Nanobody design against a FeoA-like protein

Target, a ferrous iron transporter FeoA-like domain-containing protein from Gammaproteobacteria: MLIIIIIIIVMTQLPHHTHHRLSEGQAGETYQITALNGDLPCKLHLVNLGFHTDSFIKLILKRHQQWVVSVDGSRFAIGQDIAQQIEVKSAI

Starting nanobody: QVQLQESGGGLVQAGGSLRLSCTTSGFTFDNYSVSWFRQAPGEEREFVGAISRSGGLTDYADSVEGRFTISRDNAKNTFYLQMNSLKTEDTAVYYCARMDFGGVVVVNPRAYDVWGQGTQVTVSS

Folding the sequences together gives this model.
């Protein structure tokens, strides 16, 4: 019984740091971009603004389906459609 | 021939209000994000606020939050800056600018490719 309880506690306590979408992120956290999804014109615009694979992105706040982020020292506000296209992982 | 033209600047007493307009031509207005910047003498251009092509994304400088409101009227190819509770430190030349990507709002002036000529706002005590 004790071993089963320990295994359950350990399995439920393990961090699950997989790739997720920026739209699902938490305000105050910094992520690393792992992929951009979406059509090519949108991806090219985002890359030109500094949103490329391996860039760090800080999610400053979320409001009214608006994500305020910082990338390479620049502040951006993006909508849900763009926030869903950016795949990230925890920076730490 | 892409153009932006600011208007509505002038002299106003502190505590007063003023509405700036930016009229656009030569491009499909509803595909762009637009921004207001300002520049006092001897200073660099400062971000004031921006609005996305749909109007659903806005961002404002902390110094103007709650006092200034950006809006756009795509049917008139015009966007506006409503300035309330004006202070003497709001005295500057105000510029409108556009960015060739309407789905994002950016505070960095280097992201903006077309600029107006500016309109003077002077707030007296």
């Amino acid at each position: 019984m004790l071993i089963i309880i320990i295994i359950i506690i350990v399995m439920t306590q393990l961090p699950h740091h997989t790739h997720h979408r920026l739209s699902e992120g938490q305000a105050g956290e910094t992520y690393q971009i792992t992929a951009l999804n979406g059509d090519l014109p949108c991806k090219l615009h985002l890359v030109n603004l500094g949103f490329h694979t391996d860039s760090f992105i800080k999610l400053i706040l979320k409001r009214h389906q608006q994500w305020v982020v910082s990338v390479d020292g620049s502040r951006f506000a993006i909508g849900q459609d763009i926030a869903q296209q950016i795949e990230v992982k925890s920076a730490i | 021939q892409v153009q932006l033209q600011e208007s509505g600047g002038g002299l106003v007493q502190a505590g007063g209000s003023l509405r700036l307009s930016c009229t656009t031509s030569g491009f499909t207005f509803d595909n762009y994000s637009v921004s207001w910047f300002r520049q006092a003498p001897g200073e660099e251009r400062e971000f004031v606020g921006a609005i996305s092509r749909s109007g659903g994304l806005t961002d404002y400088a902390d110094s103007v939050e709650g006092r200034f409101t950006i809006s756009r009227d795509n049917a008139k190819n015009t966007f506006y800056l409503q300035m309330n509770s004006l202070k003497t430190e709001d005295t500057a030349v105000y510029y409108c600018a556009r960015m060739d990507f309407g789905g994002v709002v950016v505070v960095n002036p280097r992201a903006y490719d077309v600029w107006g000529q500016g309109t003077q706002v002077t707030v007296s005590s």

The site combined a target strand, Ser74 to Ile78, with nearby Arg63 and Gln66 and a largely hydrophobic helical patch. The nanobody's CDR3 initially ran along the strand, with backbone hydrogen bonds from its Val105 and Val107 to target Ala77 and Arg75, respectively. Its Phe101 lay against target His45, Leu46, Leu49 and Ile82, while Asp59 in CDR2 formed salt bridges with target Arg63 and Arg75.

Numbering is sequential along each chain and follows no antibody scheme. Each variant carried one nanobody mutation and was compared with the best design so far, called the template. All structures and effects on binding were computed, not measured in a laboratory.

Variant 1. With tyrosine in place of Val107, predicted affinity rose. The backbone hydrogen bond to target Arg75 was lost, but the ring lay against both Arg75 and Phe76, and binder Phe101 gained contact with target Cys42. The broader packing may have outweighed the lost bond. This variant became the template.

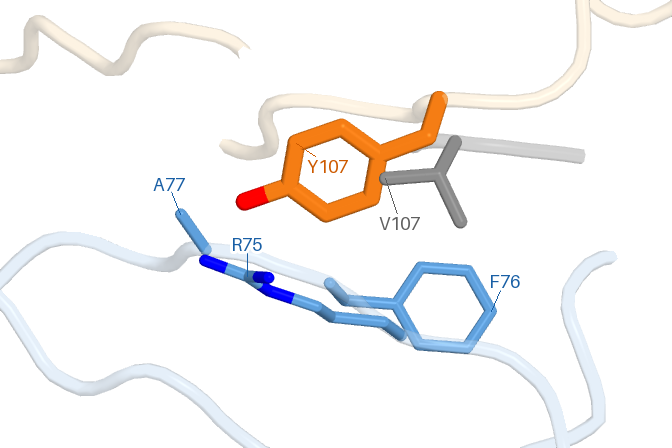
Tyrosine (orange) in place of Val107 (gray), with target Arg75, Phe76 and Ala77 in blue. Here and below, any dashes link polar atoms that lie close in one sampled model; only those that persist from model to model count as bonds in the text.

Variant 2. Serine in place of Val105 made predicted affinity fall sharply. Valine had both packed against target Ala77 and paired with its backbone, whereas the variant could not be placed reliably. Serine offers less nonpolar surface and favors a strand less, and either could have mattered.

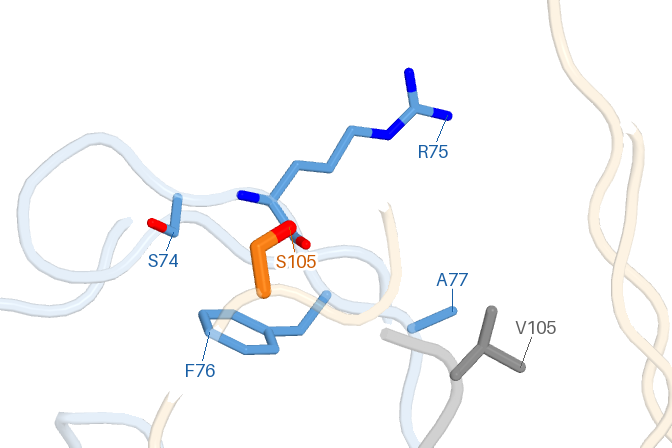
Serine in place of Val105, overlaid on the template's pose beside target Ser74 to Ala77.

Variant 3. Phenylalanine in place of Tyr107 was expected to hurt binding. Both rings touched target Arg75 and Phe76, so the contacts did not explain why removing the hydroxyl mattered.

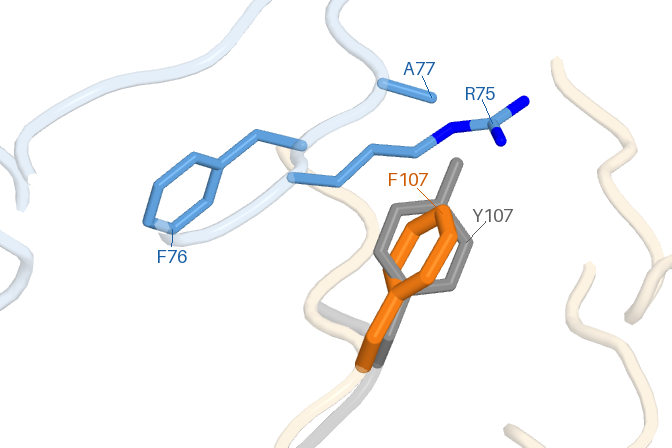
Phenylalanine in place of Tyr107, with target Arg75, Phe76 and Ala77.

Variant 4. Putting phenylalanine in place of Val105 greatly decreased predicted affinity. The pairing with target Ala77 gave way to an uncertain binding mode. Hydrophobicity alone seemed insufficient here, and the ring may have been too bulky.

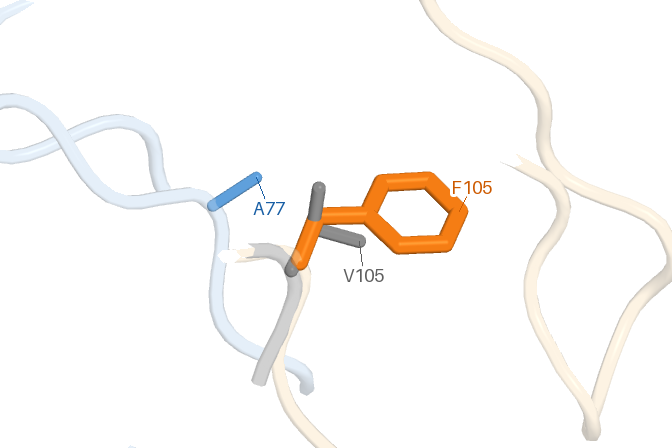
Phenylalanine in place of Val105, next to target Ala77.

Variant 5. With alanine in place of Val105, predicted affinity fell steeply. No dependable complex emerged. A lone methyl group probably could not reproduce valine's packing against target Ala77.

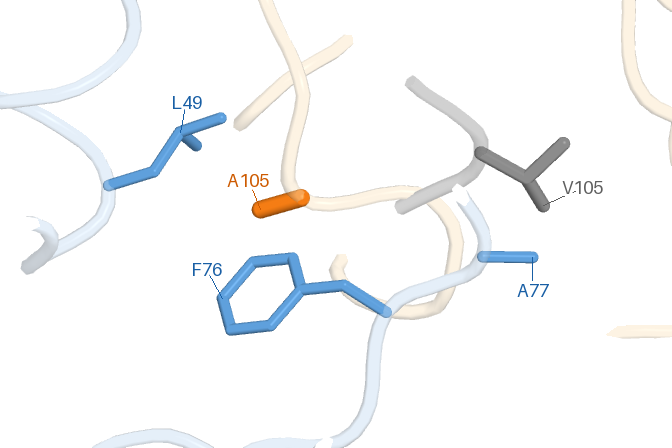
Alanine in place of Val105, overlaid on the template's pose with target Leu49, Phe76 and Ala77.

Variant 6. Tyrosine in place of Leu57, in CDR2, decreased predicted affinity. Leucine had rested against target Gln66, Ala77 and Ile78, and the variant's placement was uncertain. A larger, more rigid side chain may have fitted this spot poorly.

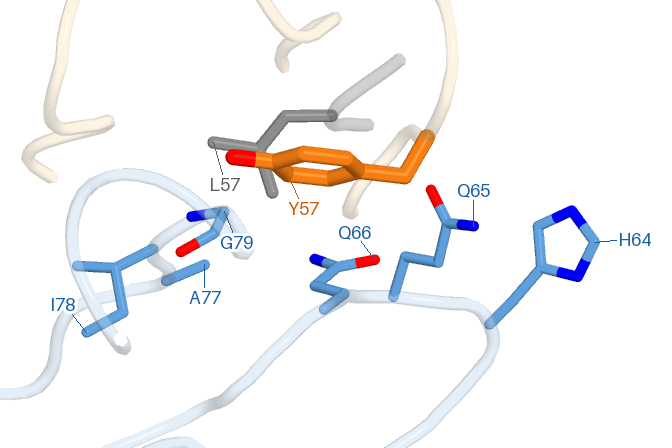
Tyrosine in place of Leu57, overlaid on the template's pose near target Gln66, Ala77 and Ile78.

Variant 7. Lysine in place of Val104 was expected to hurt binding badly. This CDR3 valine had sat among target Leu49, Phe76 and Ile78, and no convincing arrangement was found with lysine. Bringing a charge into that nonpolar cluster was the likely cost.

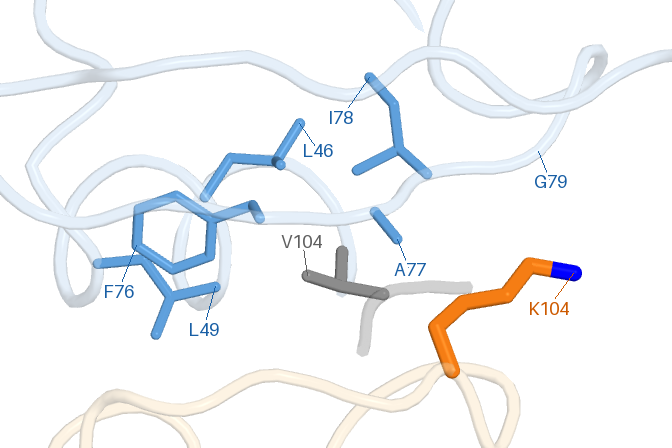
Lysine in place of Val104, near target Leu46, Leu49, Phe76 and Ile78.

Variant 8. Threonine in place of Val105 brought a large fall in predicted affinity. The nanobody no longer had a well-defined position against target Ala77. Threonine resembles valine in size and branching, which suggested that its polarity was the problem.

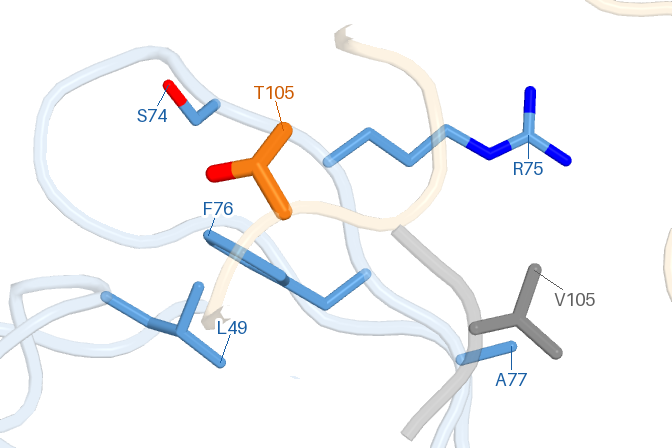
Threonine in place of Val105, overlaid on the template's pose with target Leu49 and Ser74 to Ala77.

Variant 9. With leucine in place of Val106, predicted affinity decreased markedly. Valine had touched both Leu49 in the target's helix and Phe76 in its strand, but the variant gave no trustworthy pose. Leucine is also hydrophobic, so its greater length or different branching was probably responsible.

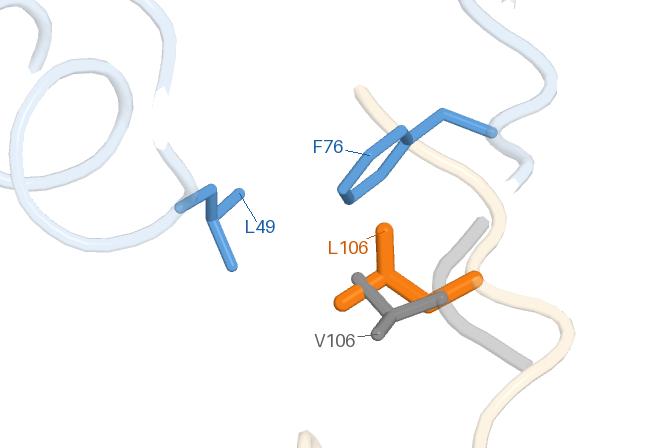
Leucine in place of Val106, with target Leu49 and Phe76.

Variant 10. Histidine in place of Asp113, near the end of CDR3, greatly increased predicted affinity. Neither residue touched the target consistently, so direct contacts offered no explanation. Removing a negative charge may have altered the loop's conformation or its electrostatics. The template now carried Tyr107 and His113.

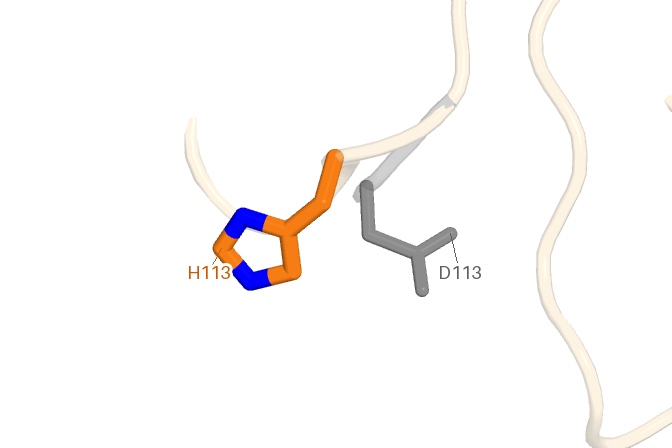
Histidine in place of Asp113, with the earlier nanobody overlaid on the new pose and no target residue near enough to draw.

Variant 11. Proline in place of Gly103 made predicted affinity fall. This CDR3 glycine had only grazed target Ala77, Ile78, Gly79 and Ile82. Proline packed against Ile82, but binder Val106 lost contact with target Leu49. Restricting the backbone may have cost more than the new packing returned.

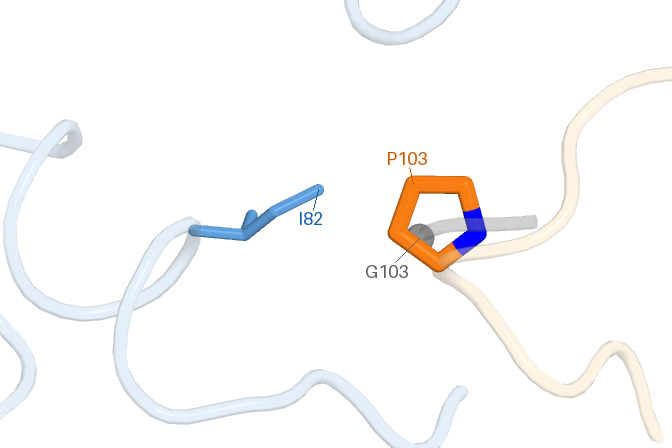
Proline in place of Gly103, beside target Ile82.

Variant 12. Threonine in place of Val105, now on the His113 template, was again expected to hurt binding severely. This time the backbone bond and packing with target Ala77 survived. Binder Phe101 even gained contact with target Ile82, and binder Gly103 formed a backbone hydrogen bond with target Gly79. These contacts did not account for the loss, though partly burying a hydroxyl could have contributed.

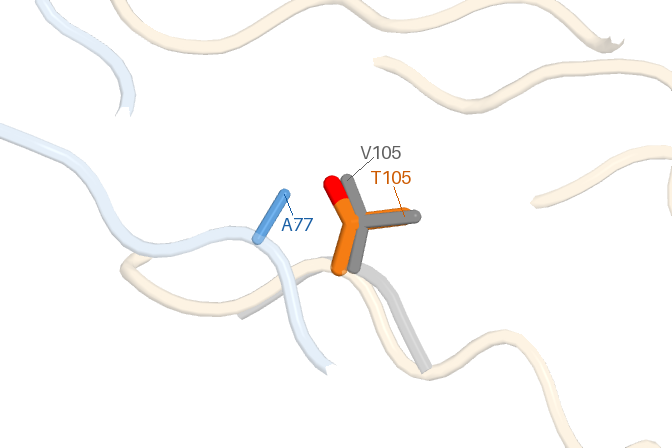
Threonine in place of Val105, beside target Ala77.

Variant 13. With alanine in place of Val105 on the same template, predicted affinity again fell sharply. Alanine kept the backbone bond to target Ala77 but lost the packing, and the nanobody shifted. Binder Asp59 lost its salt bridge to target Arg63, and binder Val104 parted from target Leu49. Valine's side chain thus appeared to help position the wider interface.

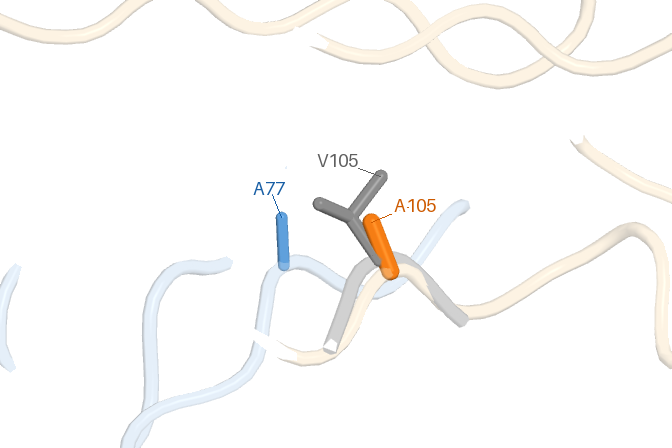
Alanine in place of Val105, beside target Ala77.

Variant 14. Leucine in place of Gly103 decreased predicted affinity. Like proline, it replaced glycine's glancing contacts with packing against target Ile82. That two such different residues both lost ground suggested that the loop benefited from glycine's small size or backbone freedom.

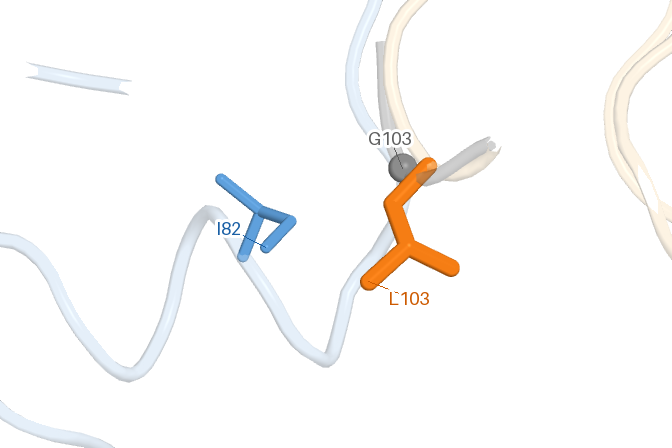
Leucine in place of Gly103, beside target Ile82.

Variant 15. Asparagine in place of Tyr107 was expected to help binding. Tyrosine had been lying against target Arg75, Phe76 and Ala77. Asparagine packed only against Arg75, but restored the backbone pairing with it and added a side-chain hydrogen bond to its backbone. Elsewhere, the backbone of binder Thr58 gained a hydrogen bond to target Arg63, binder Asp59 a salt bridge to target Arg75, and binder Asn108 a hydrogen bond to target Ser74. This polar network apparently outweighed the contacts that binder Val104 and Val106 lost with target Leu49. The variant became the template.

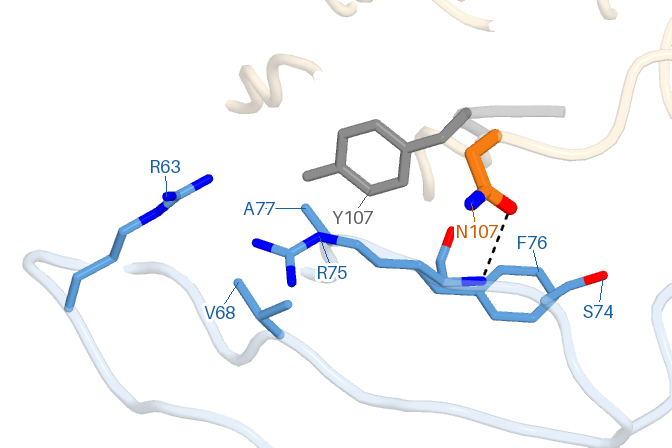
Asparagine in place of Tyr107, with target Arg63, Val68 and Ser74 to Ala77.

Variant 16. With leucine in place of Asn107, predicted affinity fell a long way. The complex could not be modelled with confidence. Leucine is close to asparagine in size, but its side chain cannot hydrogen bond to the backbone of target Arg75, a plausible reason for the loss.

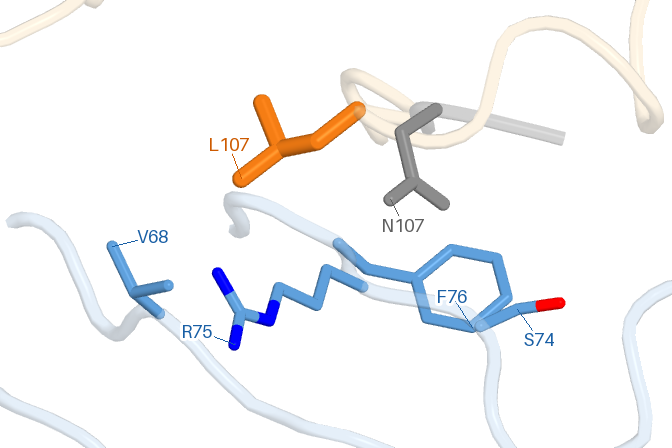
Leucine in place of Asn107, with target Val68, Ser74, Arg75 and Phe76.

Variant 17. Threonine in place of Asn107 strongly decreased predicted affinity. The binding mode was left unresolved. Threonine can form hydrogen bonds, but its shorter, branched side chain may not have reached the backbone of target Arg75 as the amide had.

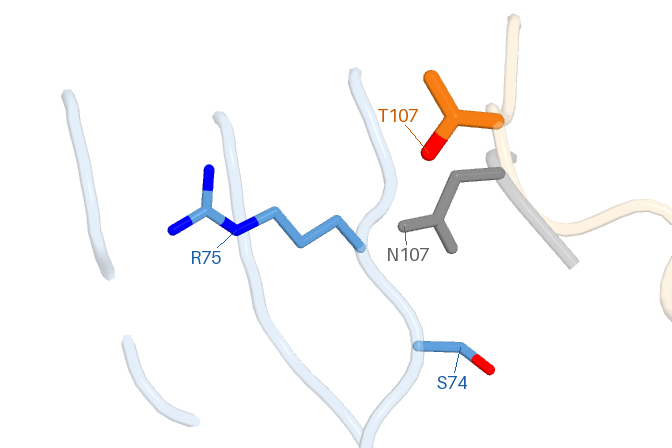
Threonine in place of Asn107, with target Ser74 and Arg75.

Variant 18. Lysine in place of Asn107 was expected to hurt binding greatly. No reliable pose remained. The mutation exchanged a compact amide for a long, positive side chain, which target Arg75 may have repelled.

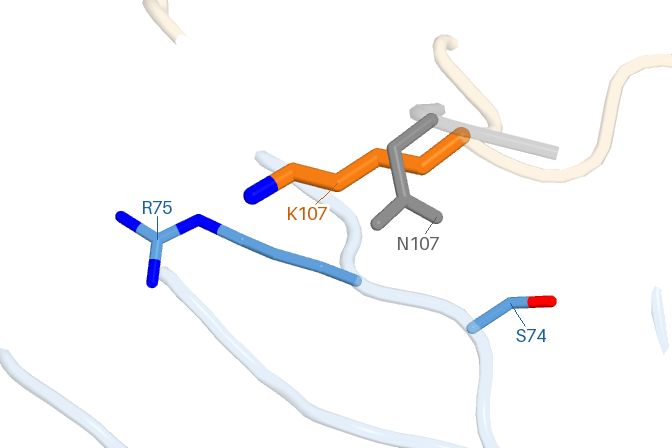
Lysine in place of Asn107, overlaid on the template's pose with target Ser74 and Arg75.

Variant 19. With glutamate in place of Asn107, predicted affinity fell steeply. Despite a charge complementary to target Arg75, the variant found no clear placement. Glutamate is longer than asparagine and its charged side chain cannot donate a hydrogen bond, so bonding geometry may have mattered more than charge.

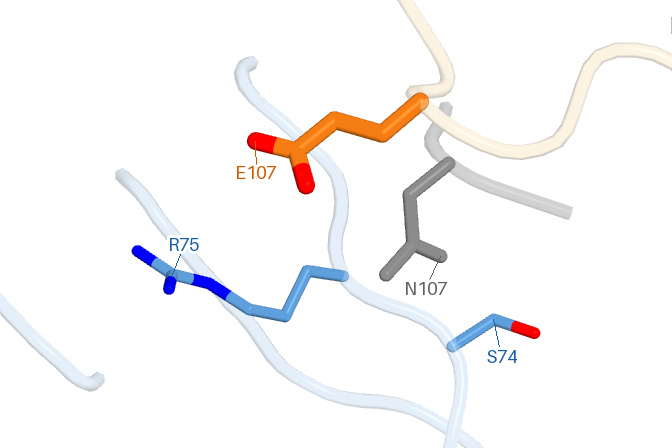
Glutamate in place of Asn107, with target Ser74 and Arg75.

The best design was variant 15, with asparagine in place of Val107 and histidine in place of Asp113. Its predicted affinity was far above that of the starting nanobody, and its interface was modelled with confidence.

Final nanobody: QVQLQESGGGLVQAGGSLRLSCTTSGFTFDNYSVSWFRQAPGEEREFVGAISRSGGLTDYADSVEGRFTISRDNAKNTFYLQMNSLKTEDTAVYYCARMDFGGVVVNNPRAYHVWGQGTQVTVSS

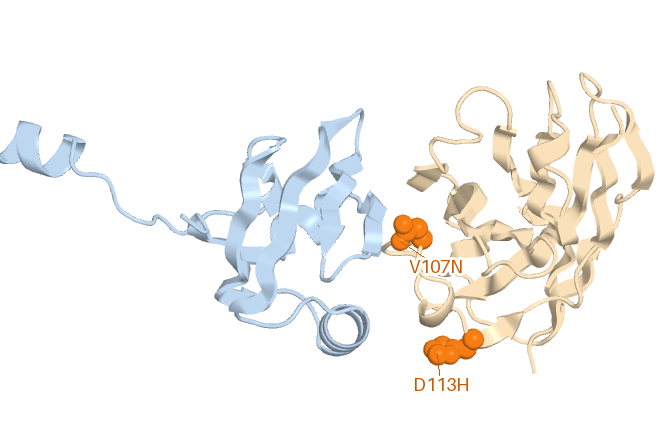
The final complex, with the target in pale blue, the nanobody in pale orange and the Asn107 and His113 side chains as orange spheres.

Overall, the predictions favored a CDR3 paired with the target strand through compact side chains. Binder Val104 covered target Phe76 and Ile78, Val105 paired with target Ala77, and Val106 touched target Phe76. At binder position 107, tyrosine improved on valine, but asparagine, bonded to the backbone of target Arg75, did best. Glycine was preferred at 103, and histidine was much preferred to aspartate at 113 despite making no lasting contact.

Around that segment, binder Met99 and Phe101 covered the helical patch at target Leu49, and binder Leu57 rested on target Gln66 and Ile78. The backbone of binder Thr58 bonded to target Arg63 and Gln66, while binder Asp59 paired with target Arg63 and Arg75. Of these flanking binder residues only Leu57 was mutated, so the case for the others rested on modelled contacts alone.

The predictions disfavored smaller, more polar or aromatic replacements for binder Val105, lysine at 104, leucine at 106, tyrosine at 57, and proline or leucine at 103. They also strongly disfavored exchanging Asn107 for leucine, threonine, lysine or glutamate.